# Shaping a minibinder for a WD40 repeat protein

The starting design is a 67-residue minibinder that lays its second and third helices across a loop-rich surface of its target, a WD40 repeat domain-containing protein from Bacteroidota.

Starting design: GIEDLFDELLKAVKDPKYIELAEEIVDFNRSLVKQAEEKGVAPEERQELIRAIAKFTRELIRKARAL

Target: MRHLLLPALLATALPLTAQVVKEPATRTLKLAKSQVTCLAVAPKGDRILVGTDKGAELWDIEGARRVHAFPYAQDGSTAVYHAAFNNNGELVVLIGHSGKREVWDVRSGKQDKMLHEHNWIPDPRAVKAMGLDLKNSTFDRFYQQLQAQDGTVTAVAVAQGGVEFRDAAGKVLQQLRFPENKDPHHRAPCLFNGTQFITGTDDGRVLFYDRP

The two are predicted to dock like this:
Amino acid sequence: MRHLLLPALLATALPLTAQVVKEPATRTLKLAKSQVTCLAVAPKGDRILVGTDKGAELWDIEGARRVHAFPYAQDGSTAVYHAAFNNNGELVVLIGHSGKREVWDVRSGKQDKMLHEHNWIPDPRAVKAMGLDLKNSTFDRFYQQLQAQDGTVTAVAVAQGGVEFRDAAGKVLQQLRFPENKDPHHRAPCLFNGTQFITGTDDGRVLFYDRP
Amino acid sequence: GIEDLFDELLKAVKDPKYIELAEEIVDFNRSLVKQAEEKGVAPEERQELIRAIAKFTRELIRKARAL
């Protein structure tokens, strides 16, 4: 009677893991050597805004080409930690380490003439010195896309630019590793977008993974 | 007060390109003023914060009307 139980146990054990994303990436955009720090897909889905340690770039996804470079520079730093479109996709807000904001026009690729000045809100350092909270706004300079959720799956940035996909209980379902990454402190931006997961490396690759 | 300036900015901004971001700027600055009052920030610092916000808001109103 042991034979009848063994096949049933083996059959129930076979479907142990579900892929969250298909490997390898189906598309890679290669920026010049720069650490990819944050990502945003345009509201129409046709372009991706890539924040880096050396400013930001707008890329056409289908054509795999750079549309604009946004040379963010505030207080001696070029690093962008937050990048977002407004809802209609015509403006980009870039926020760096100092918390100062730049607003760029998507069509022209130039700083926006109405909103380009970083002083249209108080200096974030002065705000923090008063003990005030900058959290939960699009202007929070410390947002870094360390996690993303799609249904019951959470993508989590881990050391050396790796990504873990976890279930609701925190069990690791799948992981992405990038042995070309050199910086143990790189934290990959995590972005679910429709049927794709998108992330970025410390050497300027933006990687698109299809979902099953 | 500062709320009148916020209302004036939101009325002045008519171009769809700017409407939502102008609302976010106002909401952000309104939140800062509210937090400064609730957390008991020193009156001189609160006054400086409000003056800075009012200055920025008047500049945005002028720019919006010039469009």
């Amino acid at each position: 009677m042991r034979h009848l139980l063994l096949p049933a146990l083996l059959a129930t054990a076979l479907p142990l893991t579900a892929q969250v994303v298909k490997e390898p990436a189906t598309r890679t955009l290669k920026l010049a050597k720069s650490q990819v720090t944050c990502l945003a897909v345009a509201p129409k889905g046709d372009r991706i805004l890539v924040g880096t340690d050396k400013g930001a770039e707008l890329w056409d996804i289908e054509g795999a080409r750079r549309v604009h470079a946004f040379p963010y520079a505030q207080d001696g730093s070029t690093a962008v930690y937050h990048a977002a479109f407004n809802n209609n996709g015509e403006l980009v807000v870039l926020i760096g380490h100092s918390g100062k904001r730049e607003v760029w026009d998507v069509r022209s690729g130039k700083q926006d003439k109405m909103l380009h000045e970083h002083n249209w809100i108080p200096d974030p350092r002065a705000v923090k010195a008063m003990g005030l909270d900058l959290k939960n706004s699009t202007f929070d300079r410390f947002y870094q896309q360390l996690q993303a959720q799609d249904g019951t799956v959470t993508a989590v940035a881990v050391a050396q630019g790796g990504v873990e996909f976890r279930d609701a209980a925190g069990k690791v379902l799948q992981q992405l590793r990038f042995p070309e990454n050199k910086d143990p402190h790189h934290r990959a931006p995590c972005l679910f977008n429709g049927t794709q997961f998108i992330t970025g490396t410390d050497d300027g690759r933006v990687l698109f993974y299809d979902r099953p | 007060g500062i709320e009148d300036l916020f209302d004036e900015l939101l009325k002045a901004v008519k171009d769809p390109k700017y409407i939502e971001l102008a609302e976010e700027i106002v909401d952000f600055n309104r939140s800062l003023v509210k937090q400064a009052e609730e957390k008991g920030v020193a009156p001189e610092e609160r006054q400086e914060l409000i003056r800075a916000i009012a200055k920025f808001t008047r500049e945005l109103i002028r720019k919006a009307r010039a469009l």

Helix 2 supplies most of the interface, reaching from the target's Asn86–Asn88 loop past Phe139 to Leu132. Helix 3 lies alongside, over target Met114, Trp120 and Pro122.

All structures and binding outcomes here are computed, not measured. Each candidate swaps binder residues in the reference, the best design so far.

## Asn29Met and Ala36Tyr

On helix 2, Asn29 grazes target Trp120, Ile121 and Pro122, while Ala36 rests on target Leu132. Is Asn29Met with Ala36Tyr a downgrade?

Yes, a predicted downgrade. No reliable pose emerges, so contacts cannot explain it.

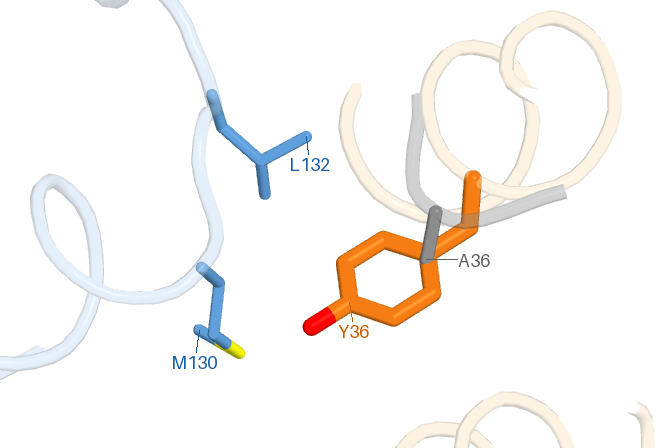
Ala36Tyr near target Met130 and Leu132, with the old side chain gray, the new one orange and target residues blue. Each close-up shows one of several predicted models, with close polar atoms joined by dashes; the description keeps to bonds found in a majority of the models.

## Glu20Asp

Glu20, on helix 2, hydrogen-bonds to target Asn87. Does Glu20Asp do anything to binding?

Yes, it strengthens predicted binding and becomes the reference. Asp20 hydrogen-bonds to target Asn86 and the backbones of Asn87 and Asn88. The shorter side chain probably seats its carboxylate better in this loop.

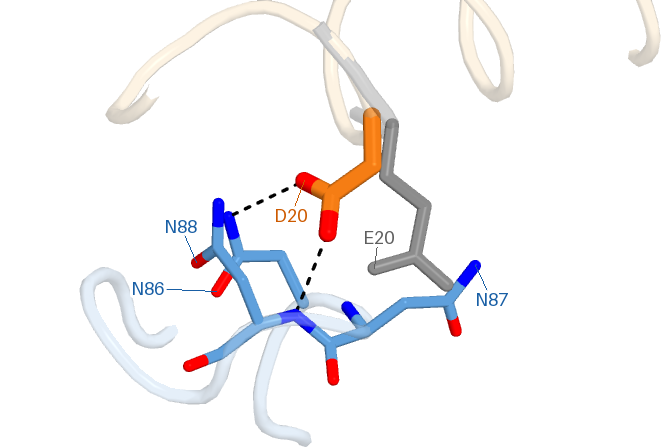
Glu20Asp beside target Asn86, Asn87 and Asn88.

## Tyr18Phe and Ala36Thr

Tyr18, on helix 2, nestles against target Leu91, Met114 and Leu115 and hydrogen-bonds to Asp112. Ala36 meets target Leu132. Tyr18Phe with Ala36Thr: keep, cut or indifferent?

Cut; predicted binding worsens greatly, with no dependable pose. Losing the tyrosine hydroxyl may matter, but either swap could be responsible.

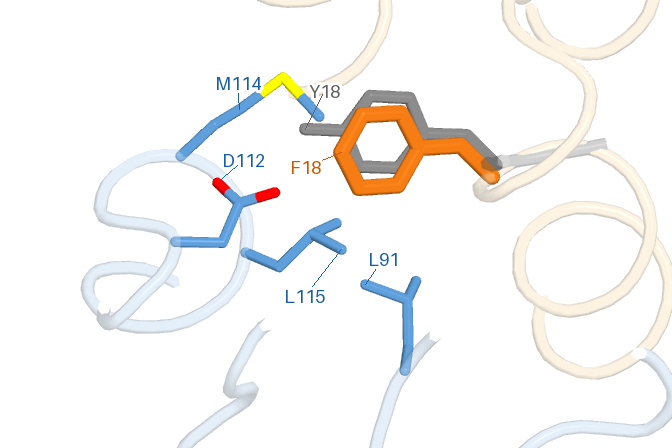
Tyr18Phe among target Leu91, Asp112, Met114 and Leu115.

## Phe28Gln and Phe56Ser

Phe28, on helix 2, touches target Ile121, Leu134, Ser137 and Phe139. Phe56, on helix 3, covers target Asn119 through Pro122. What is the outcome of Phe28Gln with Phe56Ser?

A predicted improvement, and both carry forward. Gln28 adds a hydrogen bond to target Lys135's backbone, while Ser56 touches only Trp120. An amide may suit that loop backbone, though neither swap is tested alone.

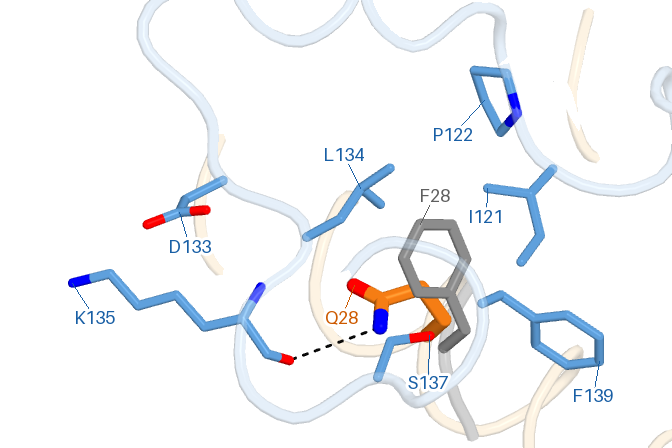
Phe28Gln near target Ile121, Leu134, Lys135 and Ser137.

## Ala36Leu and Ala64Ile

Ala36 sits by target Leu132, and Ala64, on helix 3, by target Met114. Is binding lower or higher after Ala36Leu with Ala64Ile?

Lower, as modelled. Both larger side chains keep the same partners, suggesting that extra bulk offers little here.

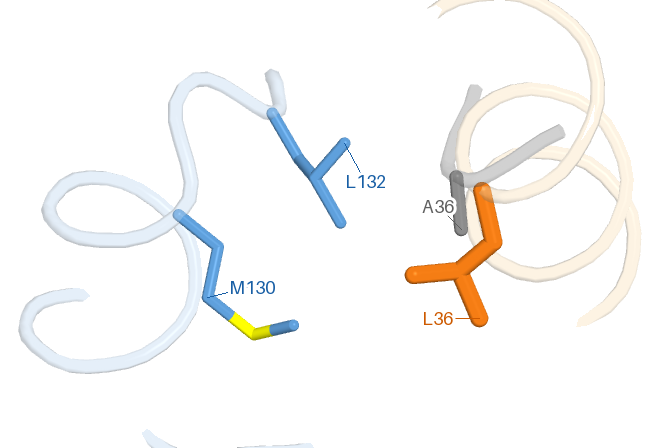
Ala36Leu beside target Met130 and Leu132.

## Asp20Tyr and Ala64Met

Asp20 hydrogen-bonds to target Asn86 and Asn87; Ala64 touches target Met114. How does Asp20Tyr with Ala64Met alter the interaction?

The predicted interaction is greatly diminished. Met64 stays on target Met114, but Tyr20 merely leans on Asn88, and binder Pro16 and Lys17 lose their backbone bonds to that loop. Disrupting this network is the likely cost.

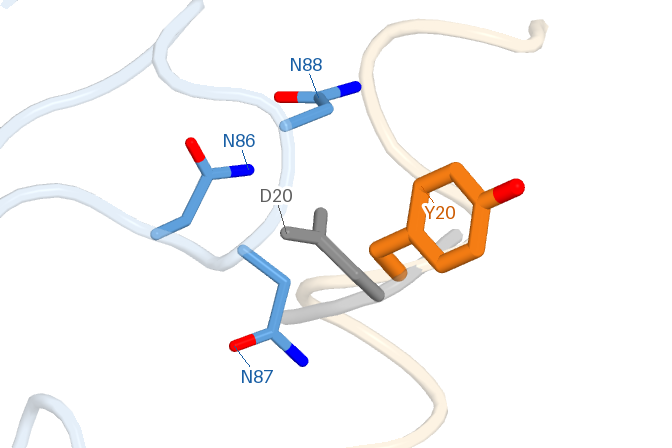
Asp20Tyr beside target Asn86, Asn87 and Asn88.

## Leu32Val and Lys63Trp

Leu32, on helix 2, contacts target Pro122, Val127, Leu132 and Leu134. Lys63, on helix 3, touches target Met114 and forms a salt bridge with Glu117. Is Leu32Val with Lys63Trp a step down?

Yes, in the prediction. Val32 reaches only target Val127, and Trp63 keeps only Met114. Reduced hydrophobic contact and the missing charge could both contribute.

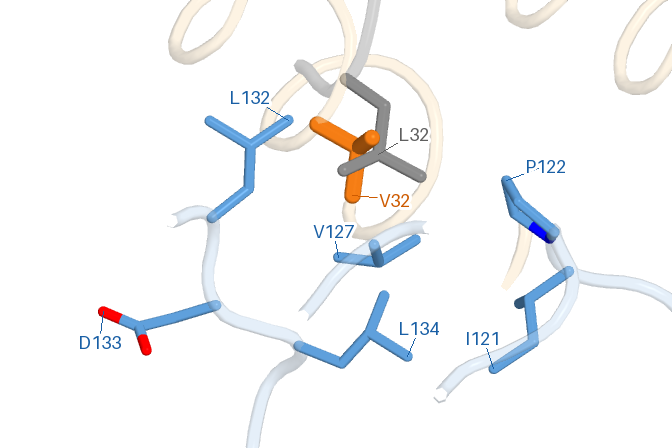
Leu32Val among target Pro122, Val127, Leu132 and Leu134.

## Lys17Gln

Lys17, on helix 2, forms salt bridges with target Asp105 and Asp112. Does Lys17Gln affect binding at all?

Yes, it weakens predicted binding. Gln17 retains the backbone bond to target Asn86 and contact with Glu90 and Leu91, but neither salt bridge, which points to the charge as important.

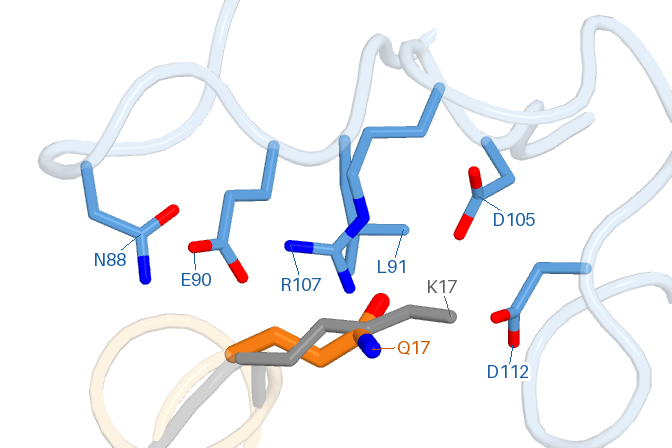
Lys17Gln near target Glu90, Leu91, Asp105 and Asp112.

## Asp20Gly

Asp20 engages target Asn86 and Asn87. What is the call on Asp20Gly: keep, cut or indifferent?

Cut; computed binding falls sharply. Gly20 makes no lasting contact, and binder Leu21 loses target Asn86 and Leu91. The missing carboxylate probably matters most, though glycine may also loosen the helix.

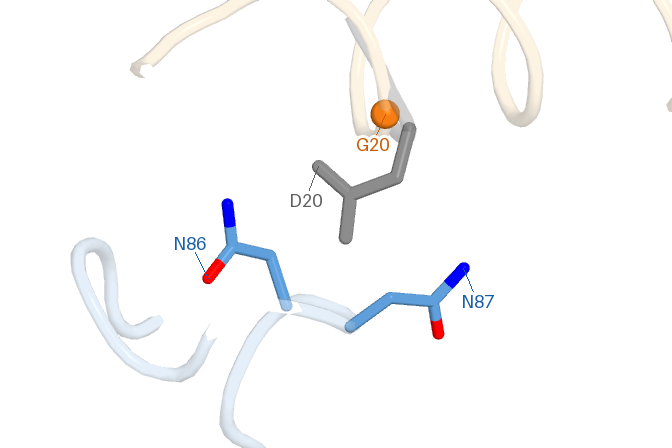
Asp20Gly beside target Asn86 and Asn87.

## Ile53Leu and Leu67Phe

Ile53, on helix 3, rests on target Pro122, and the terminal Leu67 on target Met114. What comes of Ile53Leu with Leu67Phe?

No meaningful predicted shift, so the reference stands. Both keep their partners, and Phe67 also reaches target Lys113. These positions seem to tolerate similar hydrophobic residues.

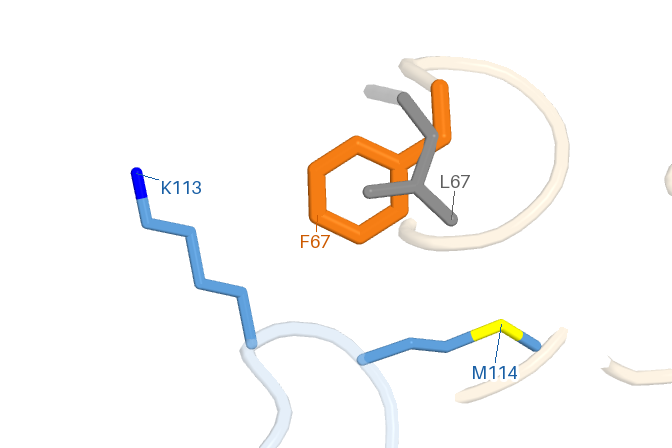
Leu67Phe beside target Lys113 and Met114.

## Leu60Phe

Leu60, on helix 3, lies against target Trp120. Is binding lower or higher after Leu60Phe?

Predicted binding is lower. Phe60 adds target Met114 and Leu115, while binder Ala64 loses its contact with Met114. The ring may crowd its neighbours despite touching more.

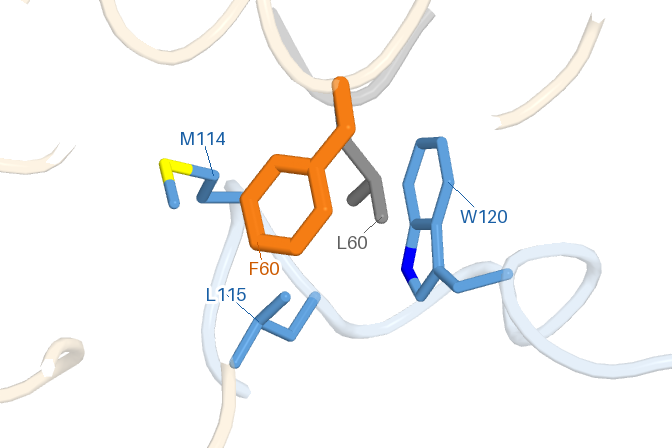
Leu60Phe near target Met114, Leu115 and Trp120.

## Lys17Leu and Asp20Phe

Lys17 pairs with target Asp105 and Asp112, and Asp20 holds the target's asparagine loop. How does Lys17Leu with Asp20Phe change the interaction?

The modelled interaction is much weaker. The pose shifts, putting Leu17 against target Asn86, Leu91, Val93 and Val103, and Phe20 against target Phe139. Hydrophobic contact apparently cannot replace the polar anchors.

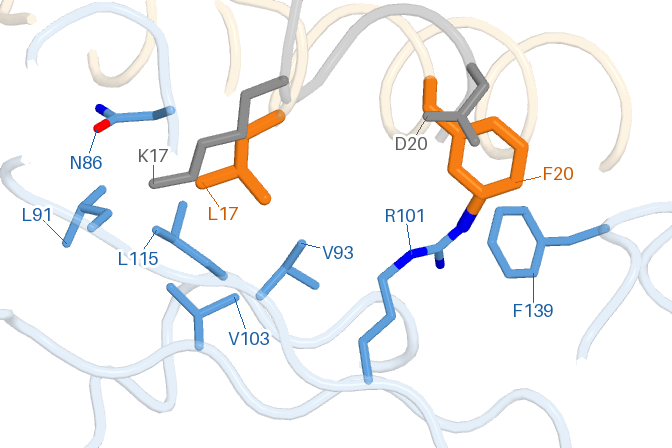
Lys17Leu and Asp20Phe near target Asn86, Leu91, Val93 and Phe139, with the old binder laid onto the new pose.

## Ala22Val and Glu24Arg

On helix 2, Ala22 has no consistent partner, while Glu24 hydrogen-bonds to target Ser137 and Thr138. Is Ala22Val with Glu24Arg a downgrade?

No, a predicted upgrade and the new reference. Arg24 hydrogen-bonds to target Asn87 and Thr138, Val22 brushes target Met114, and binder Gln28 gains a bond to target Asn136's backbone. Arginine's reach across two target segments may help, though its effect is not isolated.

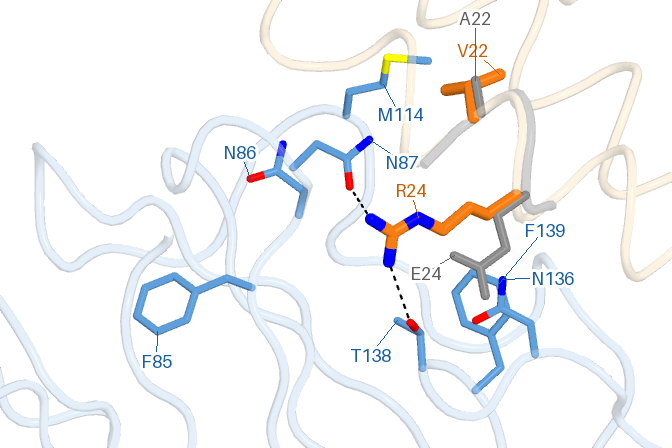
Glu24Arg and Ala22Val with target Asn87, Met114, Thr138 and Phe139.

## Glu45Phe and Lys63Tyr

On helix 3, Glu45 skims target Met130 and Lys63 pairs with target Glu117. Does Glu45Phe with Lys63Tyr make any difference?

Yes, expected binding weakens. Phe45 remains marginal, while Tyr63 trades the salt bridge for a hydrogen bond to target His116, possibly a poor exchange.

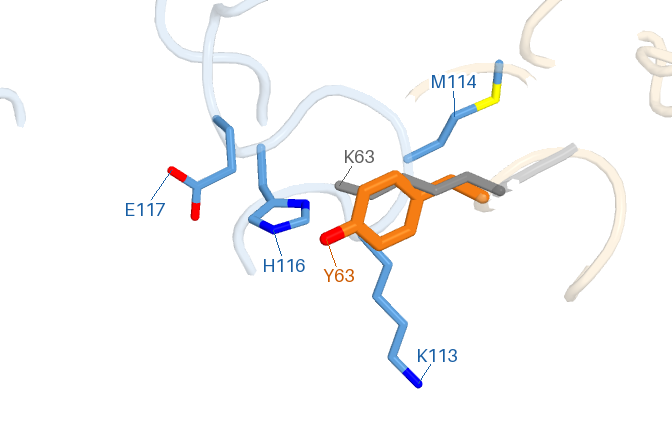
Lys63Tyr near target Met114, His116 and Glu117.

## Leu32Phe

Leu32 occupies the patch formed by target Pro122, Val127, Leu132 and Leu134. Leu32Phe: keep, cut or indifferent?

Indifferent; predicted binding is flat, and leucine stays. Phe32 reaches the same partners, suggesting that either side chain covers the patch.

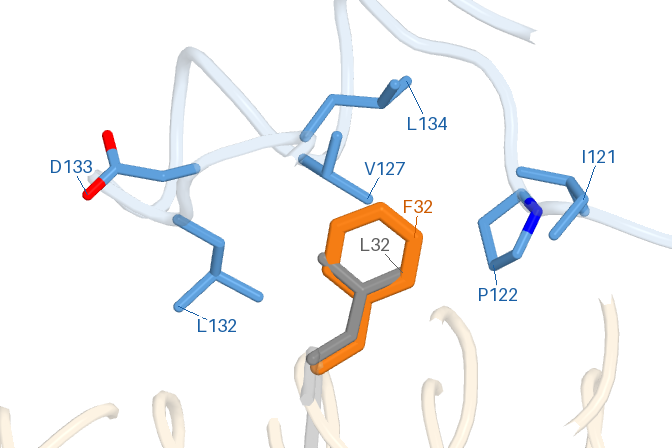
Leu32Phe among target Pro122, Val127, Leu132 and Leu134.

## Asp20His

Asp20 hydrogen-bonds to target Asn86 and Asn87's backbone. What is the binding outcome of Asp20His?

A large predicted reduction. His20 touches target Asn87 without either bond, so polarity alone appears insufficient.

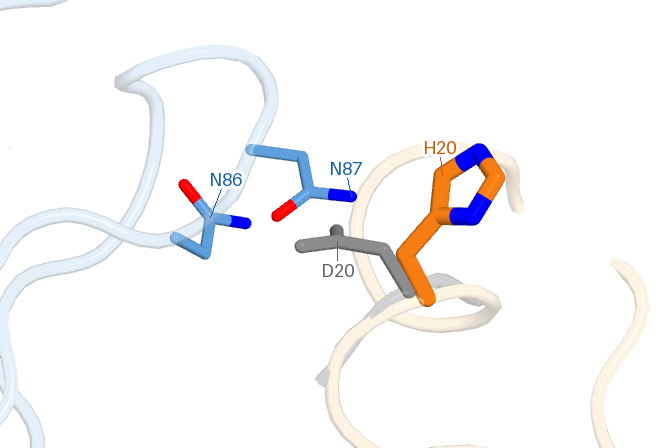
Asp20His beside target Asn86 and Asn87.

## Tyr18Thr and Gln28Ile

Tyr18 spans target Leu91, Asp112, Met114 and Leu115, while Gln28 bonds to the target backbone at Lys135 and Asn136. Is binding lower or higher after Tyr18Thr with Gln28Ile?

Lower, by prediction. Thr18 retains only target Leu91, and Ile28 only target Ile121 and Phe139. Both positions lose hydrogen bonds, and either loss could matter.

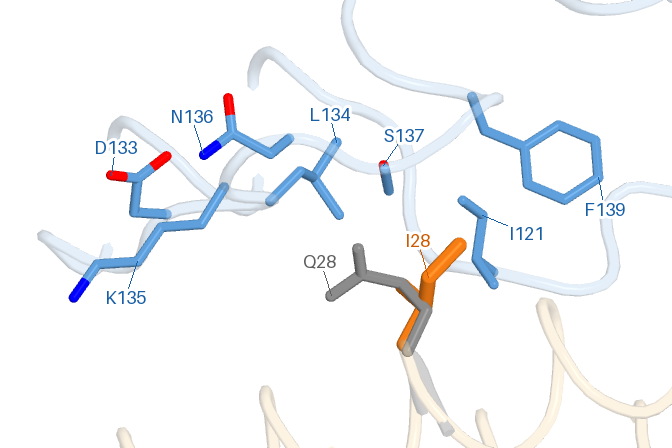
Gln28Ile near target Ile121, Lys135, Asn136 and Phe139.

## Asp20Leu and Ala64Leu

Asp20 sits in the target's asparagine loop, and Ala64 against target Met114. How does Asp20Leu with Ala64Leu alter the interaction?

The computed interaction is diminished. Leu20 finds no stable partner, Leu64 hardly reaches target Met114, and binder Pro16 and Lys17 lose their backbone bonds. Leucine's side chain cannot hydrogen-bond, which probably loosens the hold on the loop.

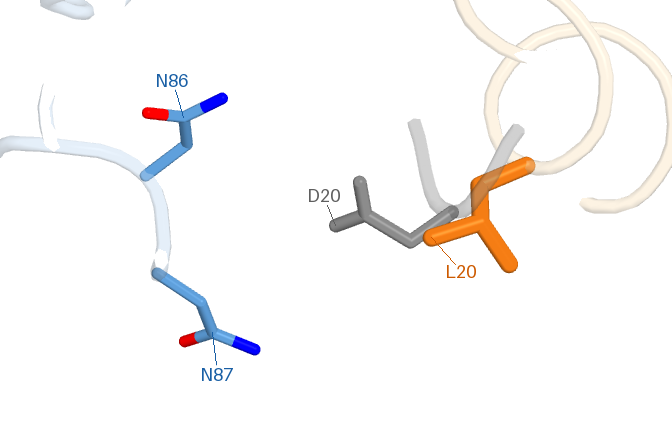
Asp20Leu beside target Asn86 and Asn87.

## What this target wants

The best design is the Ala22Val and Glu24Arg candidate, which also carries Glu20Asp, Phe28Gln and Phe56Ser. Its predicted binding is far better than the start's, and its interface is modelled with confidence.

Final design: GIEDLFDELLKAVKDPKYIDLVERIVDQNRSLVKQAEEKGVAPEERQELIRAIAKSTRELIRKARAL

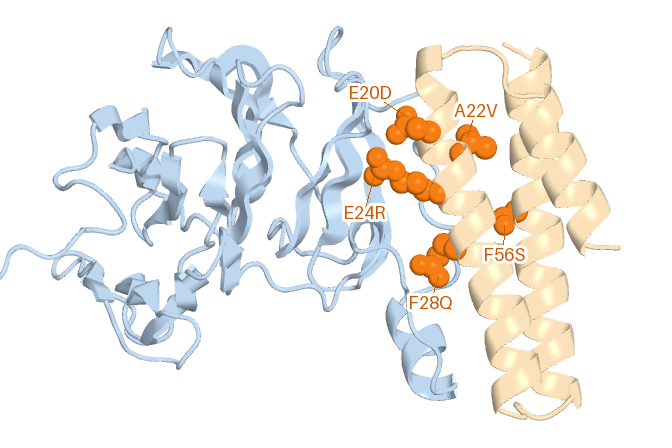
The final complex, with the target pale blue, the binder pale orange and side chains that differ from the start as orange spheres.

The predictions favor polar anchors early in binder helix 2: aspartate at 20 for the target's asparagine loop and lysine at 17 for target Asp105 and Asp112. With less certainty, since these were swapped in pairs, they favor tyrosine at 18, valine at 22 with arginine at 24, glutamine at 28 with serine at 56, and lysine at 63 facing target Glu117.

Binder Leu21, Ile25, Leu32 and Leu60 supply hydrophobic contact. Position 32 accepts leucine or phenylalanine, whereas 60 prefers leucine. The predictions discourage replacing Asp20 or removing salt bridges, and every candidate that enlarges Ala36 or Ala64 fares worse, although none isolates those swaps.